# Minibinder mutations against an SgcJ/EcaC family oxidoreductase

The target was an SgcJ/EcaC family oxidoreductase from Actinomadura montaniterrae, possibly a single domain of it.

Target sequence: MVKSGRTHAVRPGGGLSTEAGEQTVAAVFEDISQAWADGDAGAFTRRYAEQATVILPGVLLRDRIEVRTAMAAAFATCLKGSQRVHAVRSVRFLRQDVAVVITRSATMLSGQTGATDEQGESATWTLCRNDGRWLIEALHS

Starting minibinder sequence: SIKKEKMKKIYKKYKKKIEEVKNEKTDESYKHKLMQLFFYFVMALALVLLDDDDEDDSDDDDDLFEKLVQELMDLVNKPN

A model of the two together, with the target as the first chain:
């Protein structure tokens, strides 16, 4: 598109800033969904930044250690046997290494065979690429 | 201990919330509300045990944690 301002259309031979970024961002959600299904709080938090913050109704988790502790307790009790899915609704790259993601996310409890839209919730995620890996820096739901 | 007092306070708060939801006789979605409250309760309680600023950890703190989780789980699962 050399239309306005004489800007050259760069052929994205390596489309890395867009396609690879989107694939890598999607992999974050696949990884945490799998870790949730495994009940594995260690694997779950490997996709969280060290200083990640998580806000849920009435709960503030201030870093990766708090996330791991809370999820380990939940996986041992109320979330035993559960699955969590994330339907990515949008990915917006603020920088090549910063993304804002909107999901519709739902937890299916043990014995549940699906989730209605009313059982899901919207979430905003901030992801940053740190040392070549996309990690969750913030979650608000 | 300080941790025990914090855990009992959290337990009373969430027990009240769960009882309120159960008494409202809401539609079929009330079970999801109860499980969400229980989930948040477990997370809040676990953070109390993690708090390293309270150096006087006792073996009894873990026993209280398990007791309160079981009591609230029983309340959540009890039929109306």
């Amino acid at each position: 598109m050399v239309k306005s301002g004489r800007t050259h259309a760069v052929r994205p031979g390596g489309g890395l800033s867009t396609e690879a970024g989107e694939q890598t961002v999607a992999a974050v959600f696949e990884d945490i969904s799998q870790a949730w299904a495994d009940g594995d709080a260690g694997a779950f938090t490997r996709r969280y930044a060290e200083q990640a913050t998580v806000i849920l109704p009435g709960v503030l988790l201030r870093d990766r250690i708090e996330v791991r502790t809370a999820m380990a307790a939940a996986f041992a009790t109320c979330l035993k046997g559960s699955q969590r899915v994330h339907a990515v609704r949008s990915v917006r790259f603020l920088r090549q290494d910063v993304a804002v993601v909107i999901t519709r996310s739902a937890t299916m409890l043990s014995g549940q065979t699906g989730a209605t839209d009313e059982q899901g919730e919207s979430a905003t995620w901030t992801l940053c690429r740190n040392d070549g890996r996309w990690l969750i820096e913030a979650l608000h739901s | 201990s300080i941790k025990k007092e914090k855990m009992k306070k959290i337990y009373k708060k969430y027990k009240k919330k769960i009882e309120e939801v159960k008494n409202e006789k809401t539609d079929e979605s009330y079970k999801h509300k109860l499980m969400q409250l229980f989930f948040y309760f477990v997370m809040a309680l676990a953070l109390v045990l993690l708090d390293d600023d309270d150096e006087d950890d006792s073996d009894d703190d873990d026993d209280l944690f398990e007791k309160l989780v079981q009591e609230l789980m029983d309340l959540v699962n009890k039929p109306n």

All structures and binding outcomes below were computed, and none was measured in an experiment.

## 1. M43F

M43, in the binder's second helix, lay against target L56, L61 and A70. Replacing it with phenylalanine caused a large predicted loss, and the starting design remained the baseline. The mutant could not be placed reliably on the target, so its contacts are unknown. A flexible methionine may fit between these nonpolar residues where a wide, rigid ring cannot.

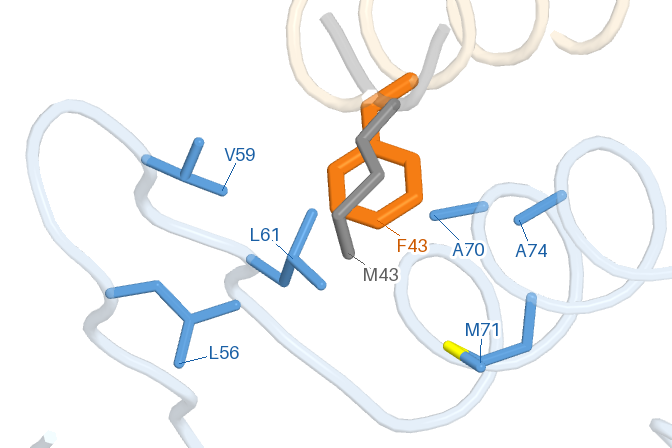
Binder mutation M43F with target L56, V59, L61, A70, M71 and A74, showing the old side chain in gray, the new one in orange and target residues in blue. In every panel, a dashed line is a polar contact in that particular model; the text counts only contacts that most of the models share.

## 2. Q36K

Q36, also in the binder's second helix, made no consistent contact with the target. With lysine here, predicted affinity rose, and this design became the baseline. K36 reached target E121 and formed a salt bridge with it. The gain probably came from pairing a positive charge with an acidic side chain that the neutral glutamine had left unengaged.

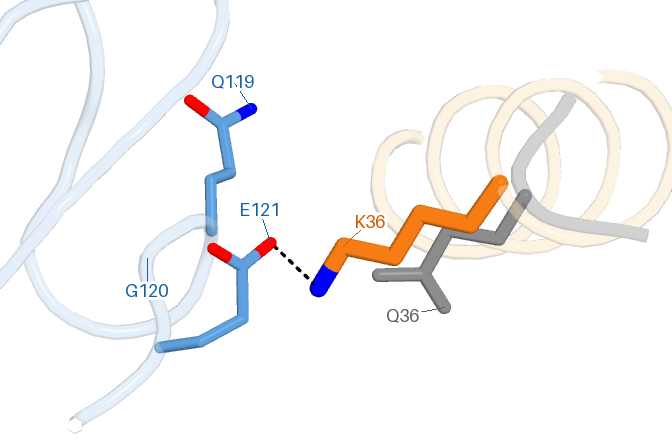
Binder mutation Q36K with target Q119, G120 and E121.

## 3. Y14W

Y14, in the binder's first helix, only grazed target P57, G58 and V59. The tryptophan design was predicted to bind about as well as the baseline and was not kept. W14 rested against target G58, while binder M43 lost contact with target V59. Any benefit of the larger ring may have been offset by that loss.

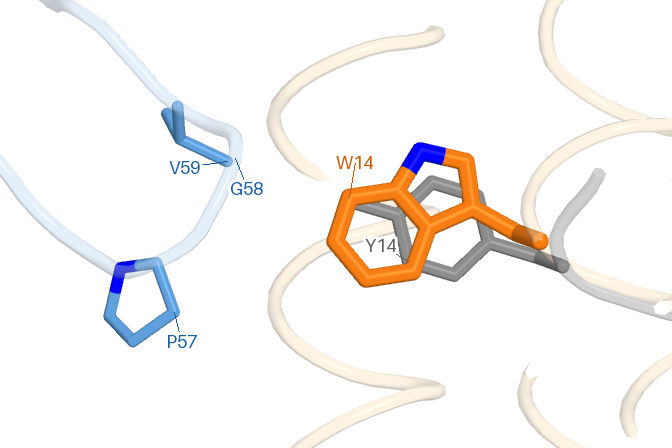
Binder mutation Y14W with target P57, G58 and V59.

## 4. L50T

L50, in the binder's second helix, touched I65, E66 and T69 on a target helix. The threonine design was predicted to bind more weakly and was set aside. T50 reached only target T69, and V69 in the binder's third helix lost contact with target T77. Threonine is short and branched close to the backbone, which suits helices poorly, so it may have disturbed the local structure.

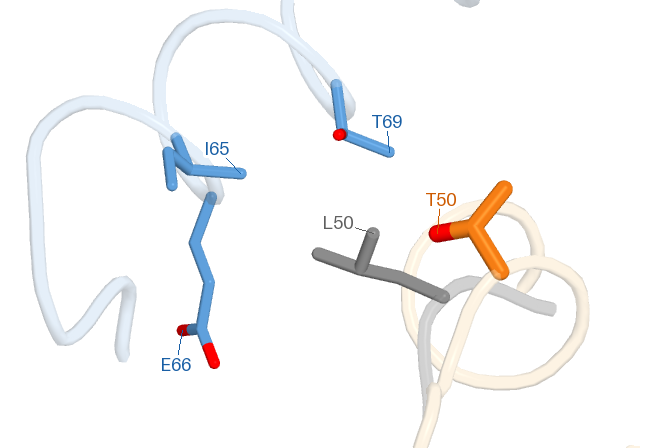
Binder mutation L50T with target I65, E66 and T69.

## 5. K36F

Binder K36 lay against target E121 and formed a salt bridge with it. The predicted effect of phenylalanine was negative, so the lysine stayed. F36 still touched E121 but could not pair with its charge. Binder M43 also lost contact with target V59, and binder V69 with target T77. Together with Q36K, this suggested that charge mattered more here than contact alone.

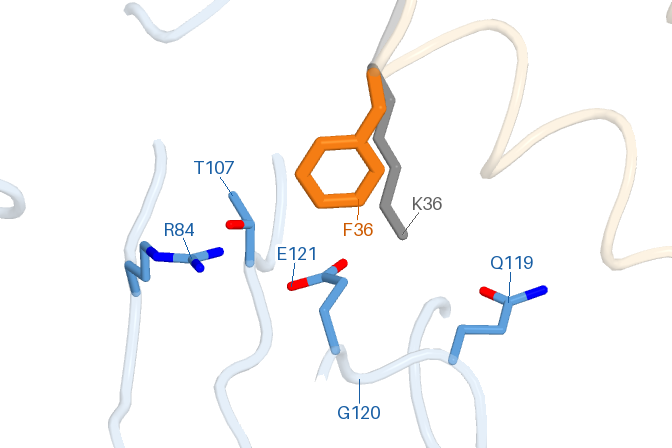
Binder mutation K36F with target R84, T107, Q119, G120 and E121.

## 6. F38L

F38, in the binder's second helix, sat against C78 in a target loop. Leucine produced a large predicted gain, and the design carrying both Q36K and F38L became the baseline.

L38 still touched target C78, and the contact changes lay elsewhere. Binder V42 gained target A74 and binder M73 gained target T77, while binder F39 lost C78. The smaller, still nonpolar side chain may have let the binder settle more comfortably against this loop and the preceding helix, although the contacts alone did not explain the size of the gain.

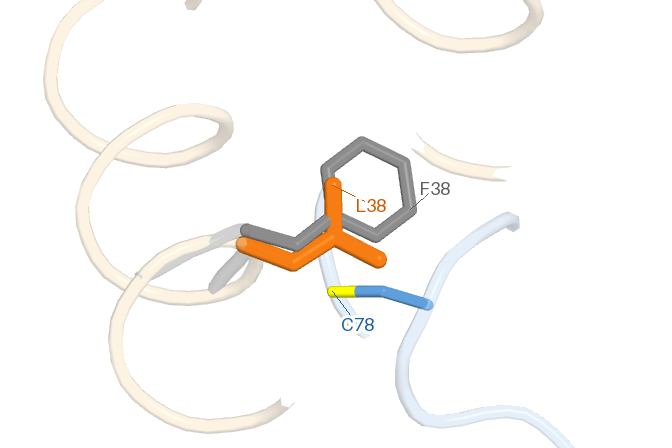
Binder mutation F38L with target C78.

## 7. M35Q

M35, in the binder's second helix, contacted target loop residues C78 and L109. Glutamine left predicted affinity essentially unchanged and was not carried forward. Q35 kept L109 but lost C78, and binder K36 gained a hydrogen bond to the backbone of target Q119. That bond may have compensated, or the contact with C78 may have contributed little.

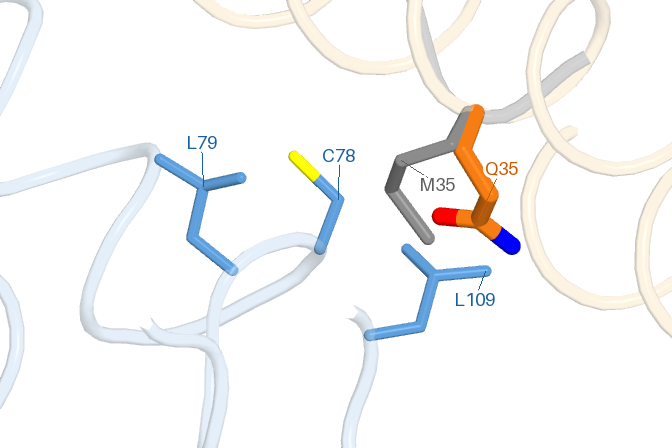
Binder mutation M35Q with target C78, L79 and L109.

## 8. A46L

A46, in the binder's second helix, made only light contact with target T69, A70 and A73. In the prediction, the leucine design scored far below the baseline, and alanine was retained.

L46 pressed against target A70 and A73, and contacts shifted further along the helix. Binder F39 lost target W36 and M71 and gained L56, while binder M35 traded target C78 for L79 and T107. The two helices probably approach too closely here for leucine, so the added bulk moved the binder out of its preferred position.

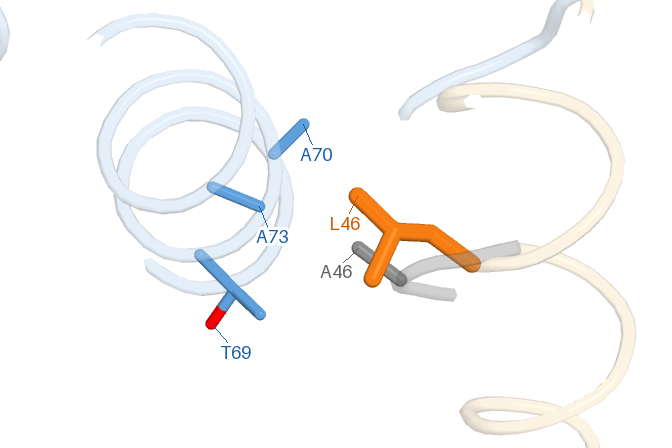
Binder mutation A46L with target T69, A70 and A73.

## 9. H32N

H32, in the binder's second helix, touched target L109 and Q119 and formed a hydrogen bond with target Q112. Asparagine brought neither a predicted gain nor a loss, and the baseline stood. The shorter N32 retained only the contact with Q119. The hydrogen bond therefore seemed dispensable, perhaps because water can satisfy polar groups at this end of the interface.

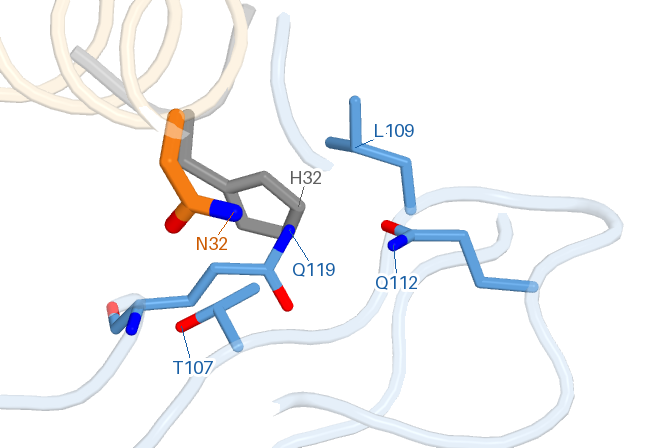
Binder mutation H32N with target T107, L109, Q112 and Q119.

## 10. H32Q

Binder H32, with its contacts to target L109, Q112 and Q119, was next changed to glutamine. The predicted effect was neutral, so histidine stayed. Q32 preserved the hydrogen bond to Q112 and the contact with Q119, but not that with L109. Since the two amides fared alike, neither the ring nor the hydrogen bond appeared to be required.

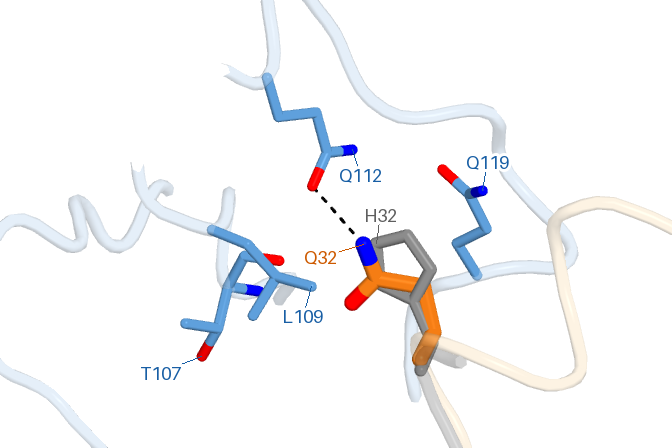
Binder mutation H32Q with target T107, L109, Q112 and Q119.

## 11. M73E

M73, in the binder's third helix, rested on target T77. The glutamate design scored level with the baseline in the prediction and was not adopted. E73 only brushed target T77 and C78, and binder M35 exchanged target C78 for T107. The methionine's contact was probably peripheral, and so unlikely to account for the predicted gain from F38L.

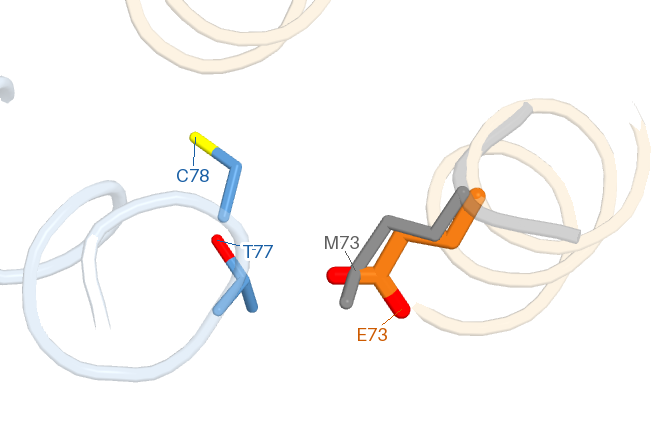
Binder mutation M73E with target T77 and C78.

## 12. L47M

L47, in the binder's second helix, contacted target L61 and E66. Predicted affinity held steady with methionine, and leucine was kept. M47 maintained those contacts and extended to target T69 and A70. The extra reach may have been balanced by the cost of ordering a more flexible side chain.

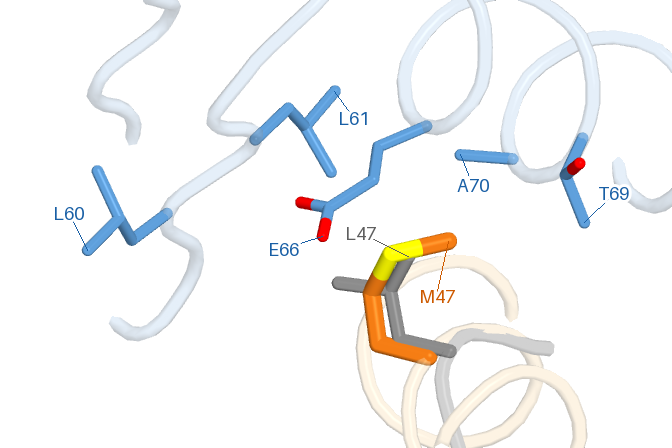
Binder mutation L47M with target L60, L61, E66, T69 and A70.

## 13. I18V

I18, in the binder's first helix, had no persistent contact with the target. Shortening it to valine made no appreciable difference to predicted binding, and the baseline was unchanged. V18 likewise stayed clear of the target. A conservative substitution away from the interface presumably had little means of affecting it.

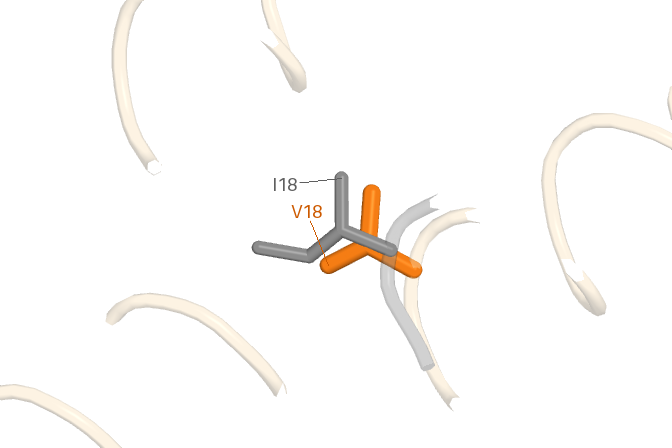
Binder mutation I18V, with no target residue close enough to be drawn.

## 14. K31M

K31, in the binder's second helix, lay just within reach of target L109. The methionine design was predicted to bind about as tightly as the baseline and was dropped. M31 made the same glancing contact. It was probably too far from L109 for its nonpolar tip to be usefully buried.

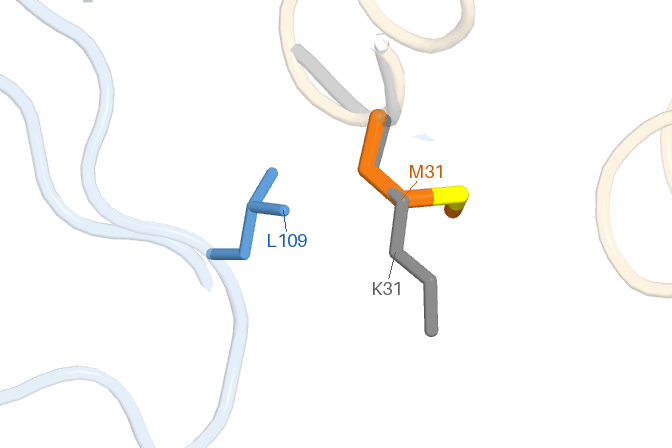
Binder mutation K31M with target L109.

## 15. F39I

F39, in the binder's second helix, nestled among target W36, M71, A74 and L79. With isoleucine, predicted affinity was about the same, and phenylalanine remained in the baseline. I39 kept L79 and gained C78 but no longer reached W36, M71 or A74, while binder M35 lost target C78. A smaller nonpolar residue apparently sufficed, though the contacts did not explain why the change cost so little.

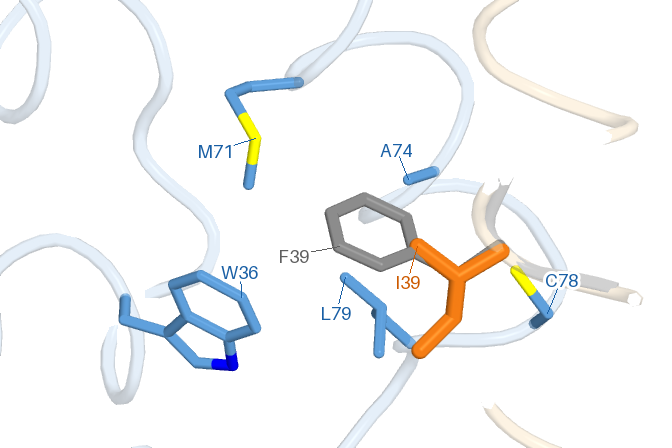
Binder mutation F39I with target W36, M71, A74, C78 and L79.

## 16. L50R

Binder L50, which touched target I65, E66 and T69, was changed to arginine. The predicted effect was negligible, and the mutation was not kept. R50 contacted only T69 and formed no salt bridge with E66. Threonine had given up the same contacts with I65 and E66, so its predicted loss more likely reflected its shape or the accompanying shift at binder V69.

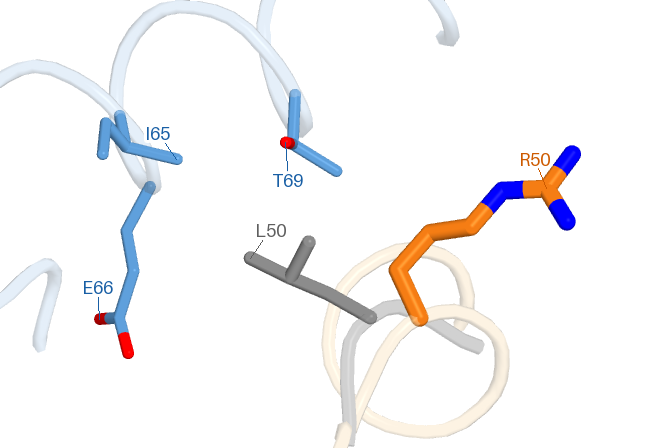
Binder mutation L50R with target I65, E66 and T69.

## 17. M35E

Binder M35, lying against target C78 and L109, was replaced with glutamate. No clear predicted gain or loss followed, and methionine stayed. Like glutamine, E35 kept L109 and lost C78, but this time binder K36 gained no hydrogen bond. The contact with C78 thus seemed minor, and the position may be exposed enough to accommodate a charge.

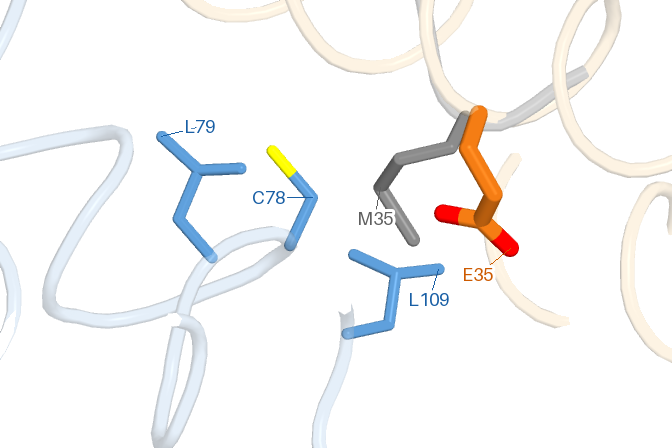
Binder mutation M35E with target C78, L79 and L109.

## 18. L50K

Lysine was substituted for binder L50, the residue beside target I65, E66 and T69. This design matched the baseline in predicted affinity and did not replace it. K50, like arginine, touched only T69 and did not pair with E66. Leucine, arginine and lysine are all longer than threonine and better suited to helices, which may be why they fared alike.

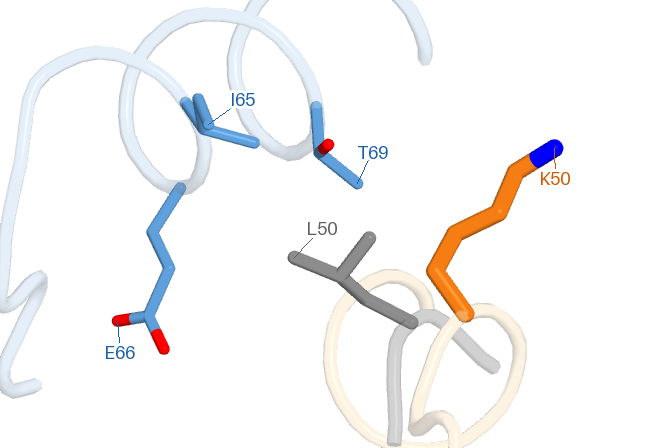
Binder mutation L50K with target I65, E66 and T69.

## The final design

The best design carried Q36K and F38L. It was predicted to bind far more tightly than the starting minibinder, and its interface was modelled with confidence.

Final sequence: SIKKEKMKKIYKKYKKKIEEVKNEKTDESYKHKLMKLLFYFVMALALVLLDDDDEDDSDDDDDLFEKLVQELMDLVNKPN

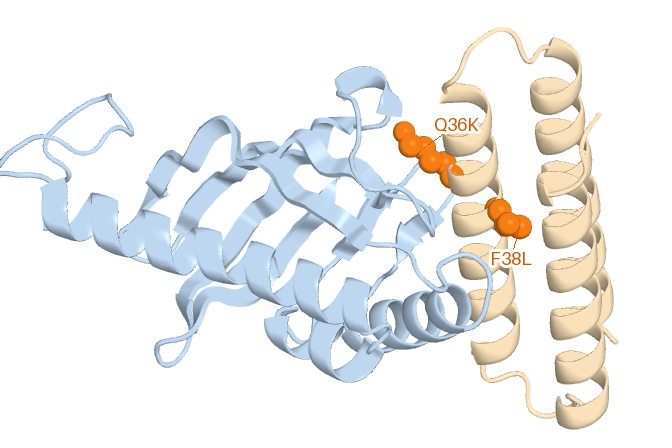
The final complex, with the target in pale blue, the binder in pale orange and the side chains changed by Q36K and F38L as orange spheres.

## What the predictions favored

The binder's second helix carried most of the interface. Binder F39, Y40, V42, M43 and L47 formed a largely nonpolar face against the target helix spanning I65 to A74, the segment from L56 to L61, and the loop at C78 and L79. Binder V69 and M73 added contacts with target T77 from the third helix.

The predictions favored a positive charge at binder position 36, where lysine paired with target E121, and leucine over phenylalanine at position 38, beside target C78. They also favored flexible methionine at 43 and small alanine at 46. Among the tolerant binder positions, 39 accepted phenylalanine or isoleucine, 47 accepted leucine or methionine, and 50 accepted long, helix-friendly residues with or without a positive charge. Substitutions at 14, 18, 31, 32, 35 and 73 had little predicted effect, while Y40, V42 and V69 were not varied.

The changes to avoid in the binder, according to the predictions, were an uncharged residue at 36, threonine at 50 and, above all, excess bulk in the nonpolar face: phenylalanine at 38 or 43, or leucine at 46.